Substitutions in a minibinder against a Paraburkholderia glycosyltransferase

The starting design is an 83-residue minibinder whose four helices sit against a mostly helical surface of the target, a WecB/TagA/CpsF family glycosyltransferase from Paraburkholderia. All structures and binding outcomes here are computer predictions, not measurements.

Target sequence: MTKFSIFGLEIIASASPEELASQLINANSRYAVSLNPEIISTAFQNSEYRHTIERADNIFADGAGIVWAVRRKYSARIARVPGCEVWEELMRIAYQKSLPVYLIGSSSSTVAATANKLRENIGTPICGFRDGYFAESELDQICQEIAKLEPRIVTVALGSPRQDFFIEHCRQTHPECLYLGVGGTFDAYAGHVKRAPEIWQKMNLEWLFRVVMQPSRIKRQGARLRFAVAVLTGLF

Starting design: DSEELAEELAKAYNELKEEGIEDPVEFNLEFNKRAVEILADFFEREKEKGKKPKVDPSFFEQLKKLLNEIDTEEFKYVYEMFA

Predicted structure:
């Protein structure tokens, strides 16, 4: 398994989401991180977070920016392995092997819709799910409830850094499980994505429209730009 | 105001088409450079009208610099990164 060091993080190269998902299950991996420029930017600003993700069993190249960084640093061409596709493959494997899955994060309606779609389209054995709107005082109780259900896979849609801190906490009570932070995957799977007006699409400017017109993206795009500057300067 | 922005982008697109760039990726990179300039100017005009800008003008300046420093192969990755 080929490994690369990007910004002090050791990432693994995989040929596809299917291959990576199989490797995570077969190796009994307990904590995987889908790496993107935002995670790297957050890790630079928060050493506790950096140390948390450094403890992952597997870190893989989710974002095109990571693939670009590997190409610039090592002259190597690796495949992009989108975290949402790895997640969906894990849901298929869970059905095939009868592995219970727990979902946590997003709004109550979104996570419920995600669970329903997984059951209908794949047959994934969902043992429980919960929205991401809970107080810190509830954290121990939530992790105990998850442990009681004995999931084999827990997918966490709380965003960075919160999702990885949550995973670290839950692993204390239920360590025999694959944890994966999935960010906005539930929203995407449930179909909650705004489309650019037709004129922007015709001009192939949809990415720029998203930067400009979607306020939830503005902070993330700043992090991506800082990442890009670091890659151009060779400080990675 | 969004109709005005769309017209400016369309005009720049058509002007660029007349320059005869045959490689589609090279054309897209050049057009996106111009689009970023148009957006930067647009949001500066909105700020001058007293409206609160959605994006810091320095963001567009850094984005212009990035697009000017990458080749067409790199543009494919950078494009996906911001998507």
């Amino acid at each position: 398994m080929t490994k690369f060091s990007i910004f002090g993080l050791e990432i693994i190269a995989s040929a596809s989401p299917e291959e990576l998902a199989s490797q995570l299950i077969n190796a009994n991996s307990r904590y995987a991180v889908s790496l993107n420029p935002e995670i790297i930017s957050t890790a630079f600003q928060n050493s506790e977070y950096r140390h948390t993700i450094e403890r992952a069993d597997n870190i893989f190249a989710d974002g095109a920016g990571i693939v670009w960084a590997v190409r610039r640093k090592y002259s190597a061409r690796i495949a992009r392995v989108p975290g949402c596709e790895v997640w969906e493959e894990l849901m298929r494997i869970a059905y095939q092997k009868s592995l219970p899955v727990y979902l946590i994060g997003s709004s109550s309606s979104t996570v419920a819709a995600t669970a329903n779609k997984l059951r209908e389209n794949i047959g994934t054995p969902i043992c429980g799910f919960r929205d991401g709107y809970f107080a810190e005082s509830e954290l121990d109780q939530i992790c105990q409830e998850i442990a009681k259900l004995e999931p084999r896979i827990v997918t966490v849609a709380l965003g960075s850094p919160r999702q990885d801190f949550f995973i670290e906490h839950c692993r204390q009570t239920h360590p025999e499980c694959l944890y994966l932070g999935v960010g906005g995957t539930f929203d995407a799977y449930a179909g909650h994505v705004k489309r650019a007006p037709e004129i922007w699409q015709k001009m192939n400017l949809e990415w720029l429209f998203r930067v400009v017109m979607q306020p939830s993206r503005i902070k993330r795009q700043g992090a991506r730009l800082r990442f890009a500057v670091a890659v151009l300067t060779g400080l990675f | 105001d969004s109709e005005e922005l769309a017209e400016e982008l369309a005009k720049a697109y058509n002007e660029l088409k007349e320059e005869g760039i045959e490689d589609p990726v090279e054309f897209n990179l050049e057009f996106n450079k111009r689009a970023v300039e148009i957006l930067a100017d647009f949001f500066e005009r909105e700020k001058e009208k007293g409206k609160k800008p959605k994006v810091d003008p320095s963001f567009f300046e850094q984005l212009k610099k990035l697009l000017n420093e990458i080749d067409t192969e790199e543009f494919k990755y950078v494009y996906e990164m911001f998507a």

The binder's helices 1 and 2 cover a hydrophobic stretch of the target that includes W200, L205, W207 and L208. Helix 3 lies along the target's V211, L225 and L232, and helix 4 runs from its W68 and R71 to R224. Every substitution is in the binder, and each trial is made on, and compared with, the working design, meaning the best so far.

Trial 1. Is the N32Q variant predicted to bind more strongly than the starting design? N32, in helix 2, rests against the target's W207 and hydrogen bonds to it. Prediction: yes, stronger. Q32 keeps that bond and adds one to the backbone of the target's N204, probably because its amide reaches one carbon farther. Binder Y79 also bonds to that backbone, while binder A83 loses its bond to the target's R224. N32Q enters the working design.

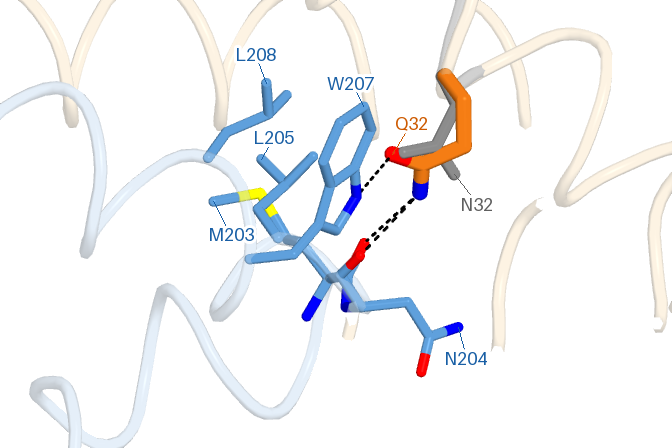
N32Q beside the target's N204 and W207, with the old side chain gray, the new one orange and target residues blue. Dashes in these pictures mark polar contacts in a single prediction; the text follows the consensus of the predictions, so the two can differ.

Trial 2. Good or bad for predicted binding: V36Y with I70T? V36, in helix 2, sits against the target's L208, and loop residue I70 only grazes the target's W68 and L232. Prediction: very bad. No reliable binding arrangement emerges. Tyrosine may be too bulky for valine's space, though the polar threonine could also contribute. Neither is kept.

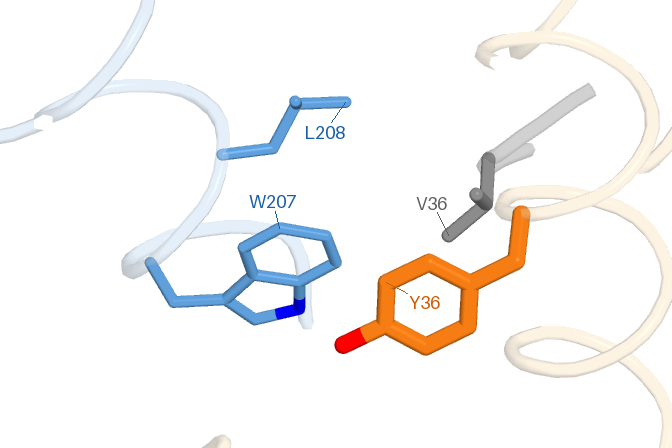
V36Y with the target's W207 and L208.

Trial 3. Would I regret ordering L9Y, F31L, F59L and Y77R together, going by predicted binding? L9 and F31 share the target's M203 and L205, and L9 also meets W200. F59 lies against the target's V211, I218, Q221 and L225, and Y77 against its V67, W68 and R71. Prediction: probably; binding gets far worse. The binder has no dependable placement. Several hydrophobic contacts change at once, so no single substitution can be blamed, and all are dropped.

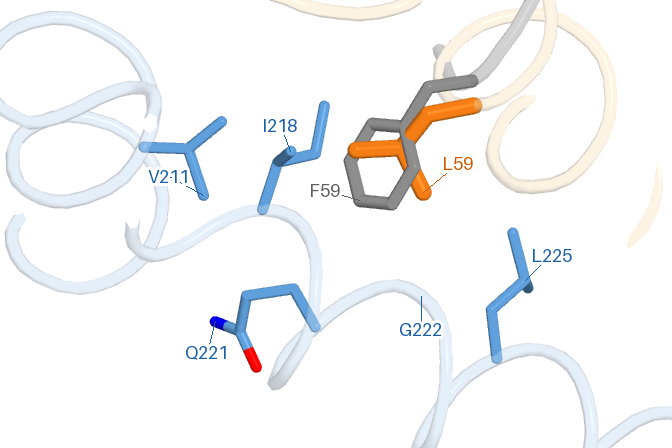
F59L, laid onto the earlier design's pose, with the target's V211, I218, Q221 and L225.

Trial 4. Is the F59W, Y77V variant expected to bind more strongly than the working design? F59 in helix 3 covers the target's V211, I218, Q221 and L225, while Y77 in helix 4 covers V67, W68 and R71. Prediction: no, far weaker. The complex cannot be modelled with confidence. Tryptophan may crowd its site, or valine may leave too much of the tyrosine's site empty. The working design stands.

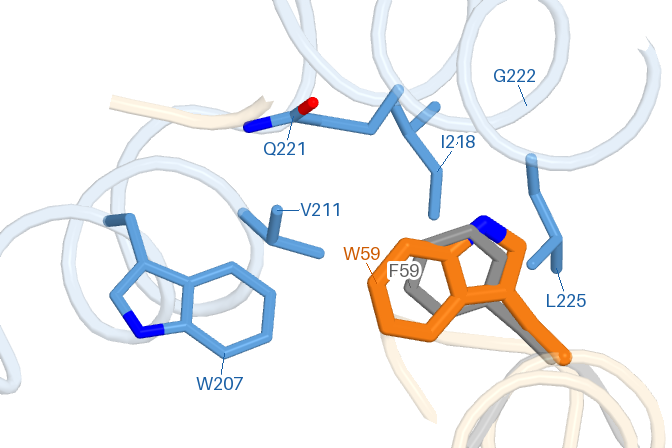
F59W among the target's W207, V211, I218, Q221 and L225.

Trial 5. Good or bad for predicted binding: E48K with L63M? E48, in helix 2, has no lasting contact with the target, and L63, in helix 3, touches the target's W207. Prediction: good. K48 likewise makes no lasting contact, M63 stays on W207, and binder V36 now meets that ring too. Flexible methionine may fit it better, but the contacts explain little and the two effects cannot be separated. Both are carried forward.

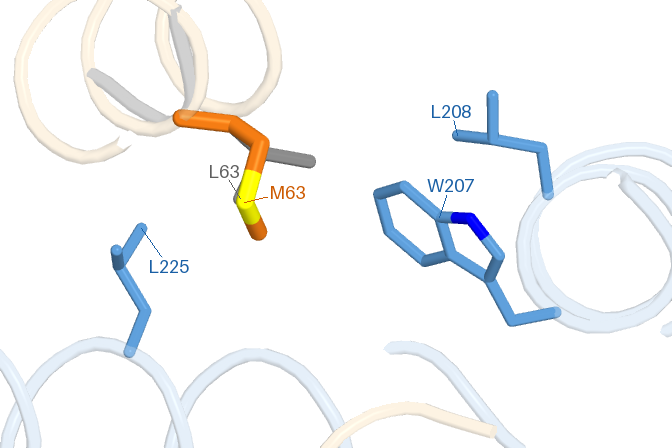
L63M with the target's W207, L208 and L225.

Trial 6. Would I regret ordering L5Q with Y77R, going by predicted binding? L5, in helix 1, leans on the target's W200, and Y77 on its V67, W68 and R71. Prediction: probably; binding gets much worse. No trustworthy pose is found. Glutamine is a more polar partner for W200, and arginine brings positive charge near the target's R71; either could hurt. Both are discarded.

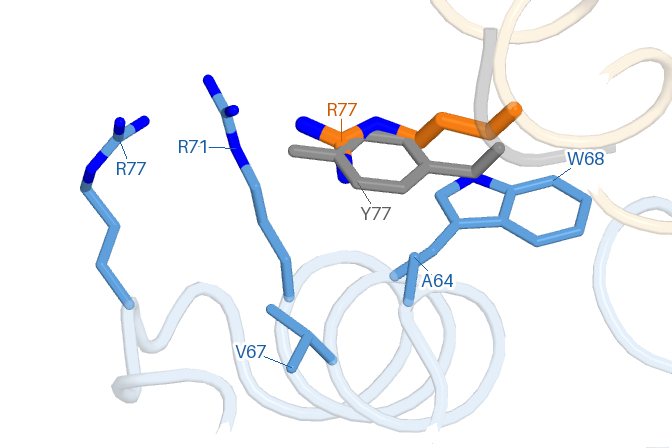
Binder Y77R with the target's V67, W68, R71 and R77.

Trial 7. Is the Q32L, Y79E variant predicted to bind more strongly than the working design? Q32 hydrogen bonds to the target's W207 and N204 backbone, and Y79, in helix 4, touches N204 and bonds to the same backbone. Prediction: no, weaker. L32 touches W207 but cannot hydrogen bond through its side chain, while E79 does bond to N204. Losing the amide is a plausible cause, although it is not isolated here. Neither is kept.

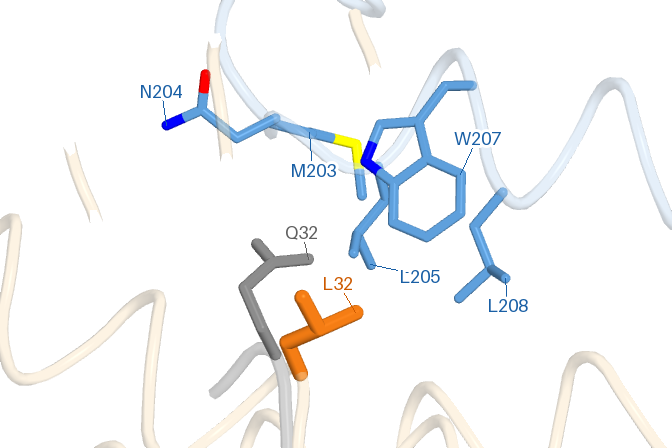
Q32L with the target's N204, L205 and W207.

Trial 8. Good or bad for predicted binding: E80R? Binder E80, in helix 4, touches the target's A64 and forms a salt bridge with the target's own R80. Prediction: very bad. This substitution alone leaves the binder without a credible pose. The likely reason is that an attraction between opposite charges becomes a repulsion between arginines. E80 stays.

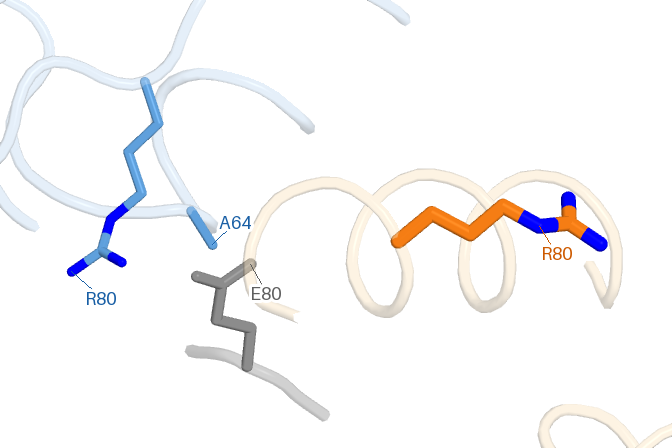
Binder E80R, laid onto the earlier design's pose, with the target's A64 and R80.

Trial 9. Would I regret ordering Q62E, going by predicted binding? Q62, in helix 3, rests against the target's L225. Prediction: not really; binding is about the same. E62 only brushes L225, which suggests that this position tolerates a negative charge and depends little on that contact. The working design keeps Q62.

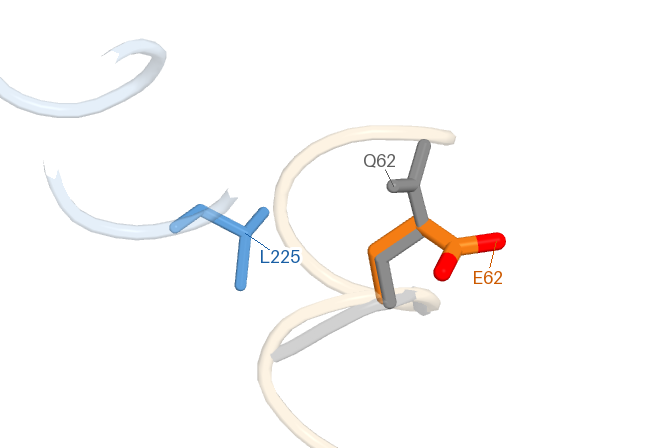
Q62E beside the target's L225.

Trial 10. Is the L5I, F60M, E69R, F82A variant expected to bind more strongly than the working design? L5 meets the target's W200, F60 its L208 and V211, and E69 its L232. F82 nestles against the target's W207, R224 and L225, with backbone hydrogen bonds to Q221 and R224. Prediction: no, far weaker. The binder's position becomes uncertain. Removing the well-surrounded F82 ring is an obvious suspect, but the other substitutions may contribute. None is kept.

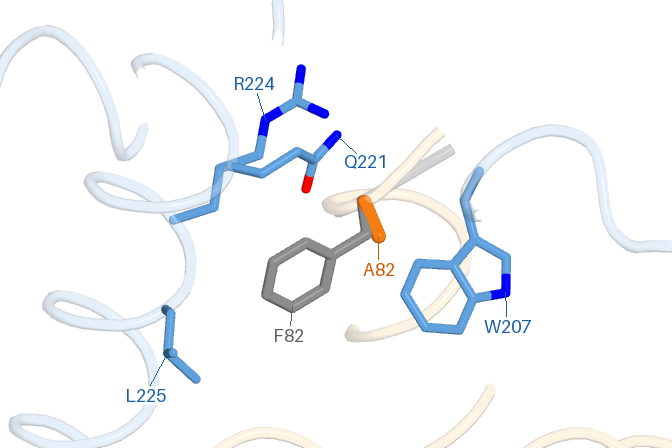
F82A with the target's W207, Q221, R224 and L225.

Trial 11. Good or bad for predicted binding: S2E, Q62E, E73W and Y79M together? S2 touches the target's M213 and Q62 its L225. E73 forms a salt bridge with the target's R71, and Y79 touches and hydrogen bonds to N204. Prediction: good. E2 meets the target's F209, E62 stays on L225, W73 lies against W68 and R71, and M79 rests on W207. Binder Y77 also gains a hydrogen bond to R71. Added nonpolar contact with the target's tryptophans may outweigh the lost polar links. Q62E was neutral alone, so the gain probably comes from among the others. All are carried forward.

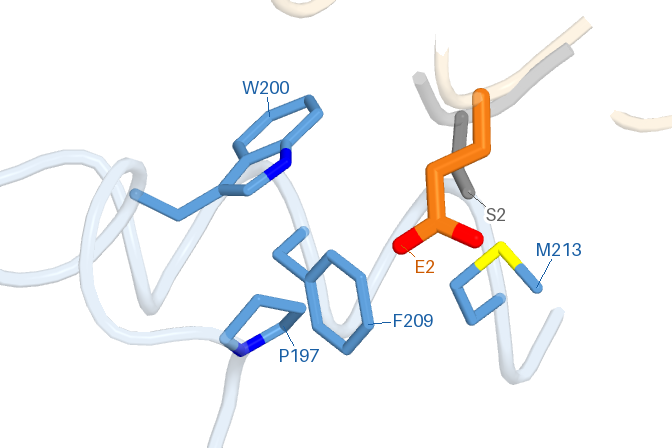
S2E with the target's W200, F209 and M213.

Trial 12. Would I regret ordering F31V with K54F, going by predicted binding? F31, in helix 2, covers the target's M203 and L205, while loop residue K54 hardly reaches its V212, M213 and P215. Prediction: no, binding improves. V31 largely withdraws from its partners, F54 settles against P215, and binder E2 gains a hydrogen bond to the target's W200. Aromatic rings pair well with proline, which may explain the gain, though F54 is not tested alone. Both join the working design.

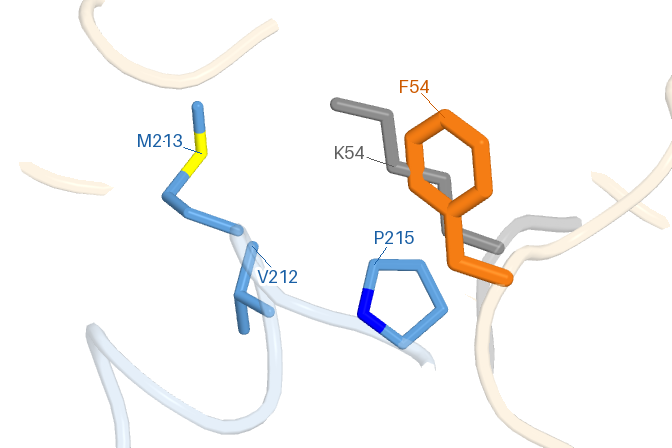
K54F with the target's V212, M213 and P215.

Trial 13. Is the Q32V variant predicted to bind more strongly than the working design? Q32 hydrogen bonds to the target's W207 and N204 backbone. Prediction: no, far weaker. V32 makes neither bond and touches the target's L205 instead. Binder E2 and L9 also lose their hold on W200. With only one substitution involved, this suggests that the glutamine helps seat helix 1 as well as its own helix. Q32 stays.

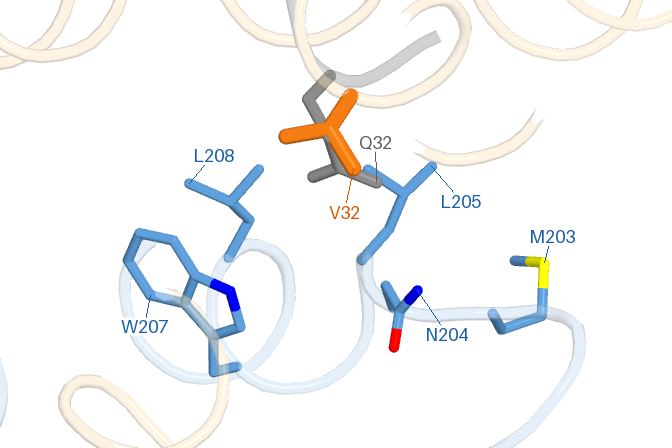
Q32V with the target's N204, L205 and W207.

Trial 14. Good or bad for predicted binding: Q32N with W73E? Both restore starting residues. Q32 links the target's N204 and W207, and W73 spreads over its W68, R71 and R72. Prediction: very bad. N32 bonds to W207 but no longer to N204, and E73 only skims the target's R71 and R77. Shorter reach at 32 fits trial 1, and the missing ring at 73 may add to the loss. Neither is kept.

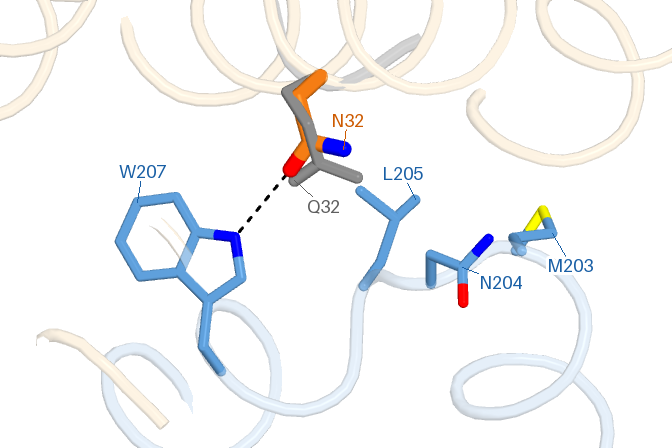
Q32N with the target's N204 and W207.

Trial 15. Would I regret ordering L9F with F60K, going by predicted binding? L9, in helix 1, touches the target's W200, M203 and L205, and F60, in helix 3, touches L208. Prediction: probably; binding gets far worse. F9 keeps leucine's partners and adds L208, but K60 makes no stable contact, and binder E2 leaves W200 and F209. Lysine may suit this nonpolar surface poorly, or the larger F9 may displace helix 1. Both are dropped.

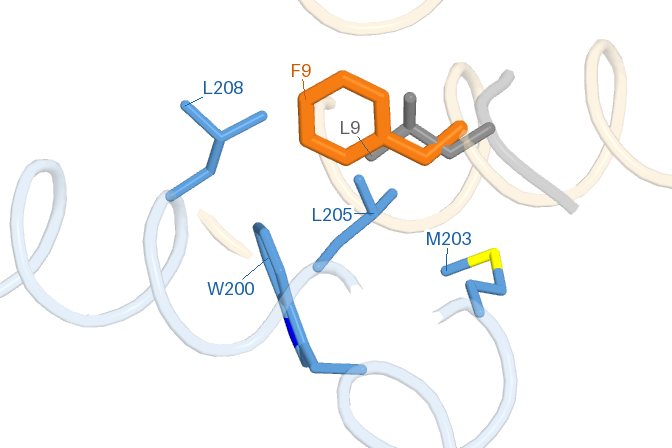
L9F with the target's W200, M203, L205 and L208.

Trial 16. Is the E2P, L9T, F54P, E80A variant expected to bind more strongly than the working design? E2 hydrogen bonds to the target's W200 and touches F209 and M213. L9 meets the target's W200, M203 and L205, F54 its P215, and E80 its A64. Prediction: no, far weaker. P2 retains only M213 and T9 only L205, while P54 and A80 scarcely reach the target. Smaller side chains probably thin the interface in several places at once. The working design is unchanged.

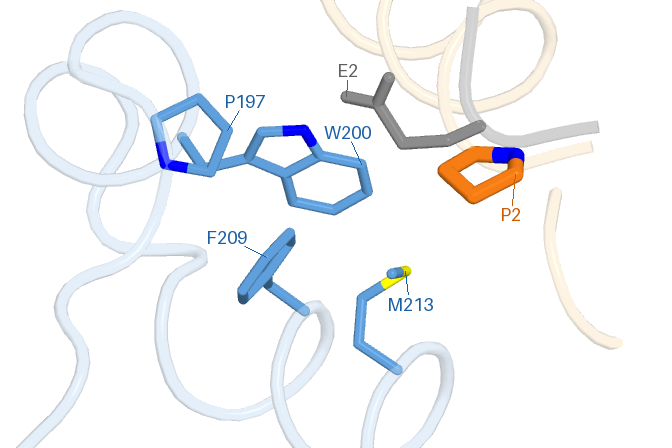
E2P with the target's W200, F209 and M213.

Trial 17. Good or bad for predicted binding: L39A, F59M, E69P and I70T together? L39 touches the target's L208, and F59 its W207, I218, Q221 and L225. I70 rests on the target's L232, which E69 only grazes. Prediction: very bad. A39 still meets L208, but M59 touches only V211 and Q221, and neither P69 nor T70 holds a contact. Lost hydrophobic coverage is a likely cause, and proline may also distort helix 3. None is kept.

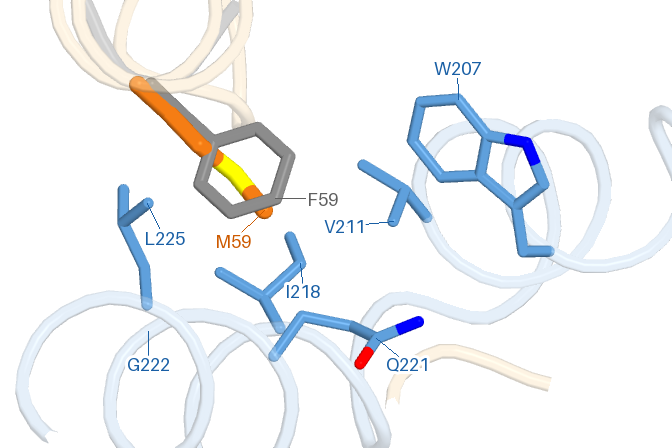
F59M with the target's W207, V211, I218, Q221 and L225.

The best design overall comes from trial 12 and carries S2E, F31V, N32Q, E48K, K54F, Q62E, L63M, E73W and Y79M. Its interface is modelled with confidence, and its predicted binding is far better than that of the starting design.

Final design: DEEELAEELAKAYNELKEEGIEDPVEFNLEVQKRAVEILADFFEREKKKGKKPFVDPSFFEEMKKLLNEIDTWEFKYVMEMFA

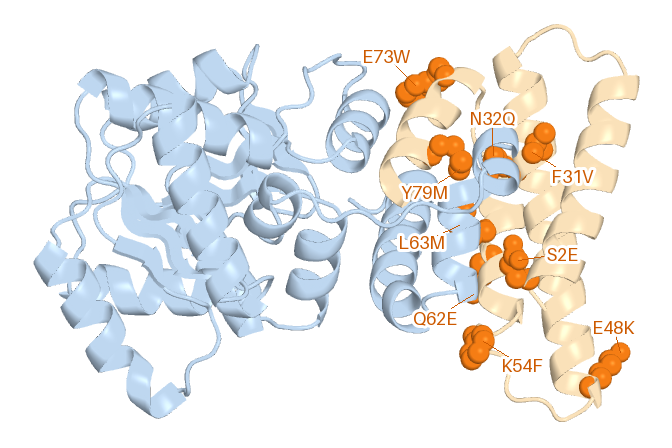
The whole final complex, with the target pale blue, the binder pale orange and the side chains that differ from the start as orange spheres.

The predictions favor a broad hydrophobic face with a few well-placed polar groups. The clearest preference is for glutamine at binder position 32, long enough to hydrogen bond to both the target's W207 and its N204 backbone. Binder L5 and L9 cover the target's W200, V36, L39 and F60 cover L208, and M63 meets W207. Aromatic side chains occupy the other main sites: F54 at the target's P215, F59 and F82 around W207 and L225, and W73 and Y77 over W68 and R71. Beside them, binder E74 pairs with the target's R72, and M81 contacts P37 and F227, though neither is varied. Position 62 accepts glutamine or glutamate.

The predictions argue most directly against valine at binder position 32 and arginine at 80, where glutamate is favored. They also discourage replacing F59, Y77 or F82, enlarging V36, and putting polar residues at 5, 9 or 60, but those substitutions come only in combinations, so their individual costs remain uncertain.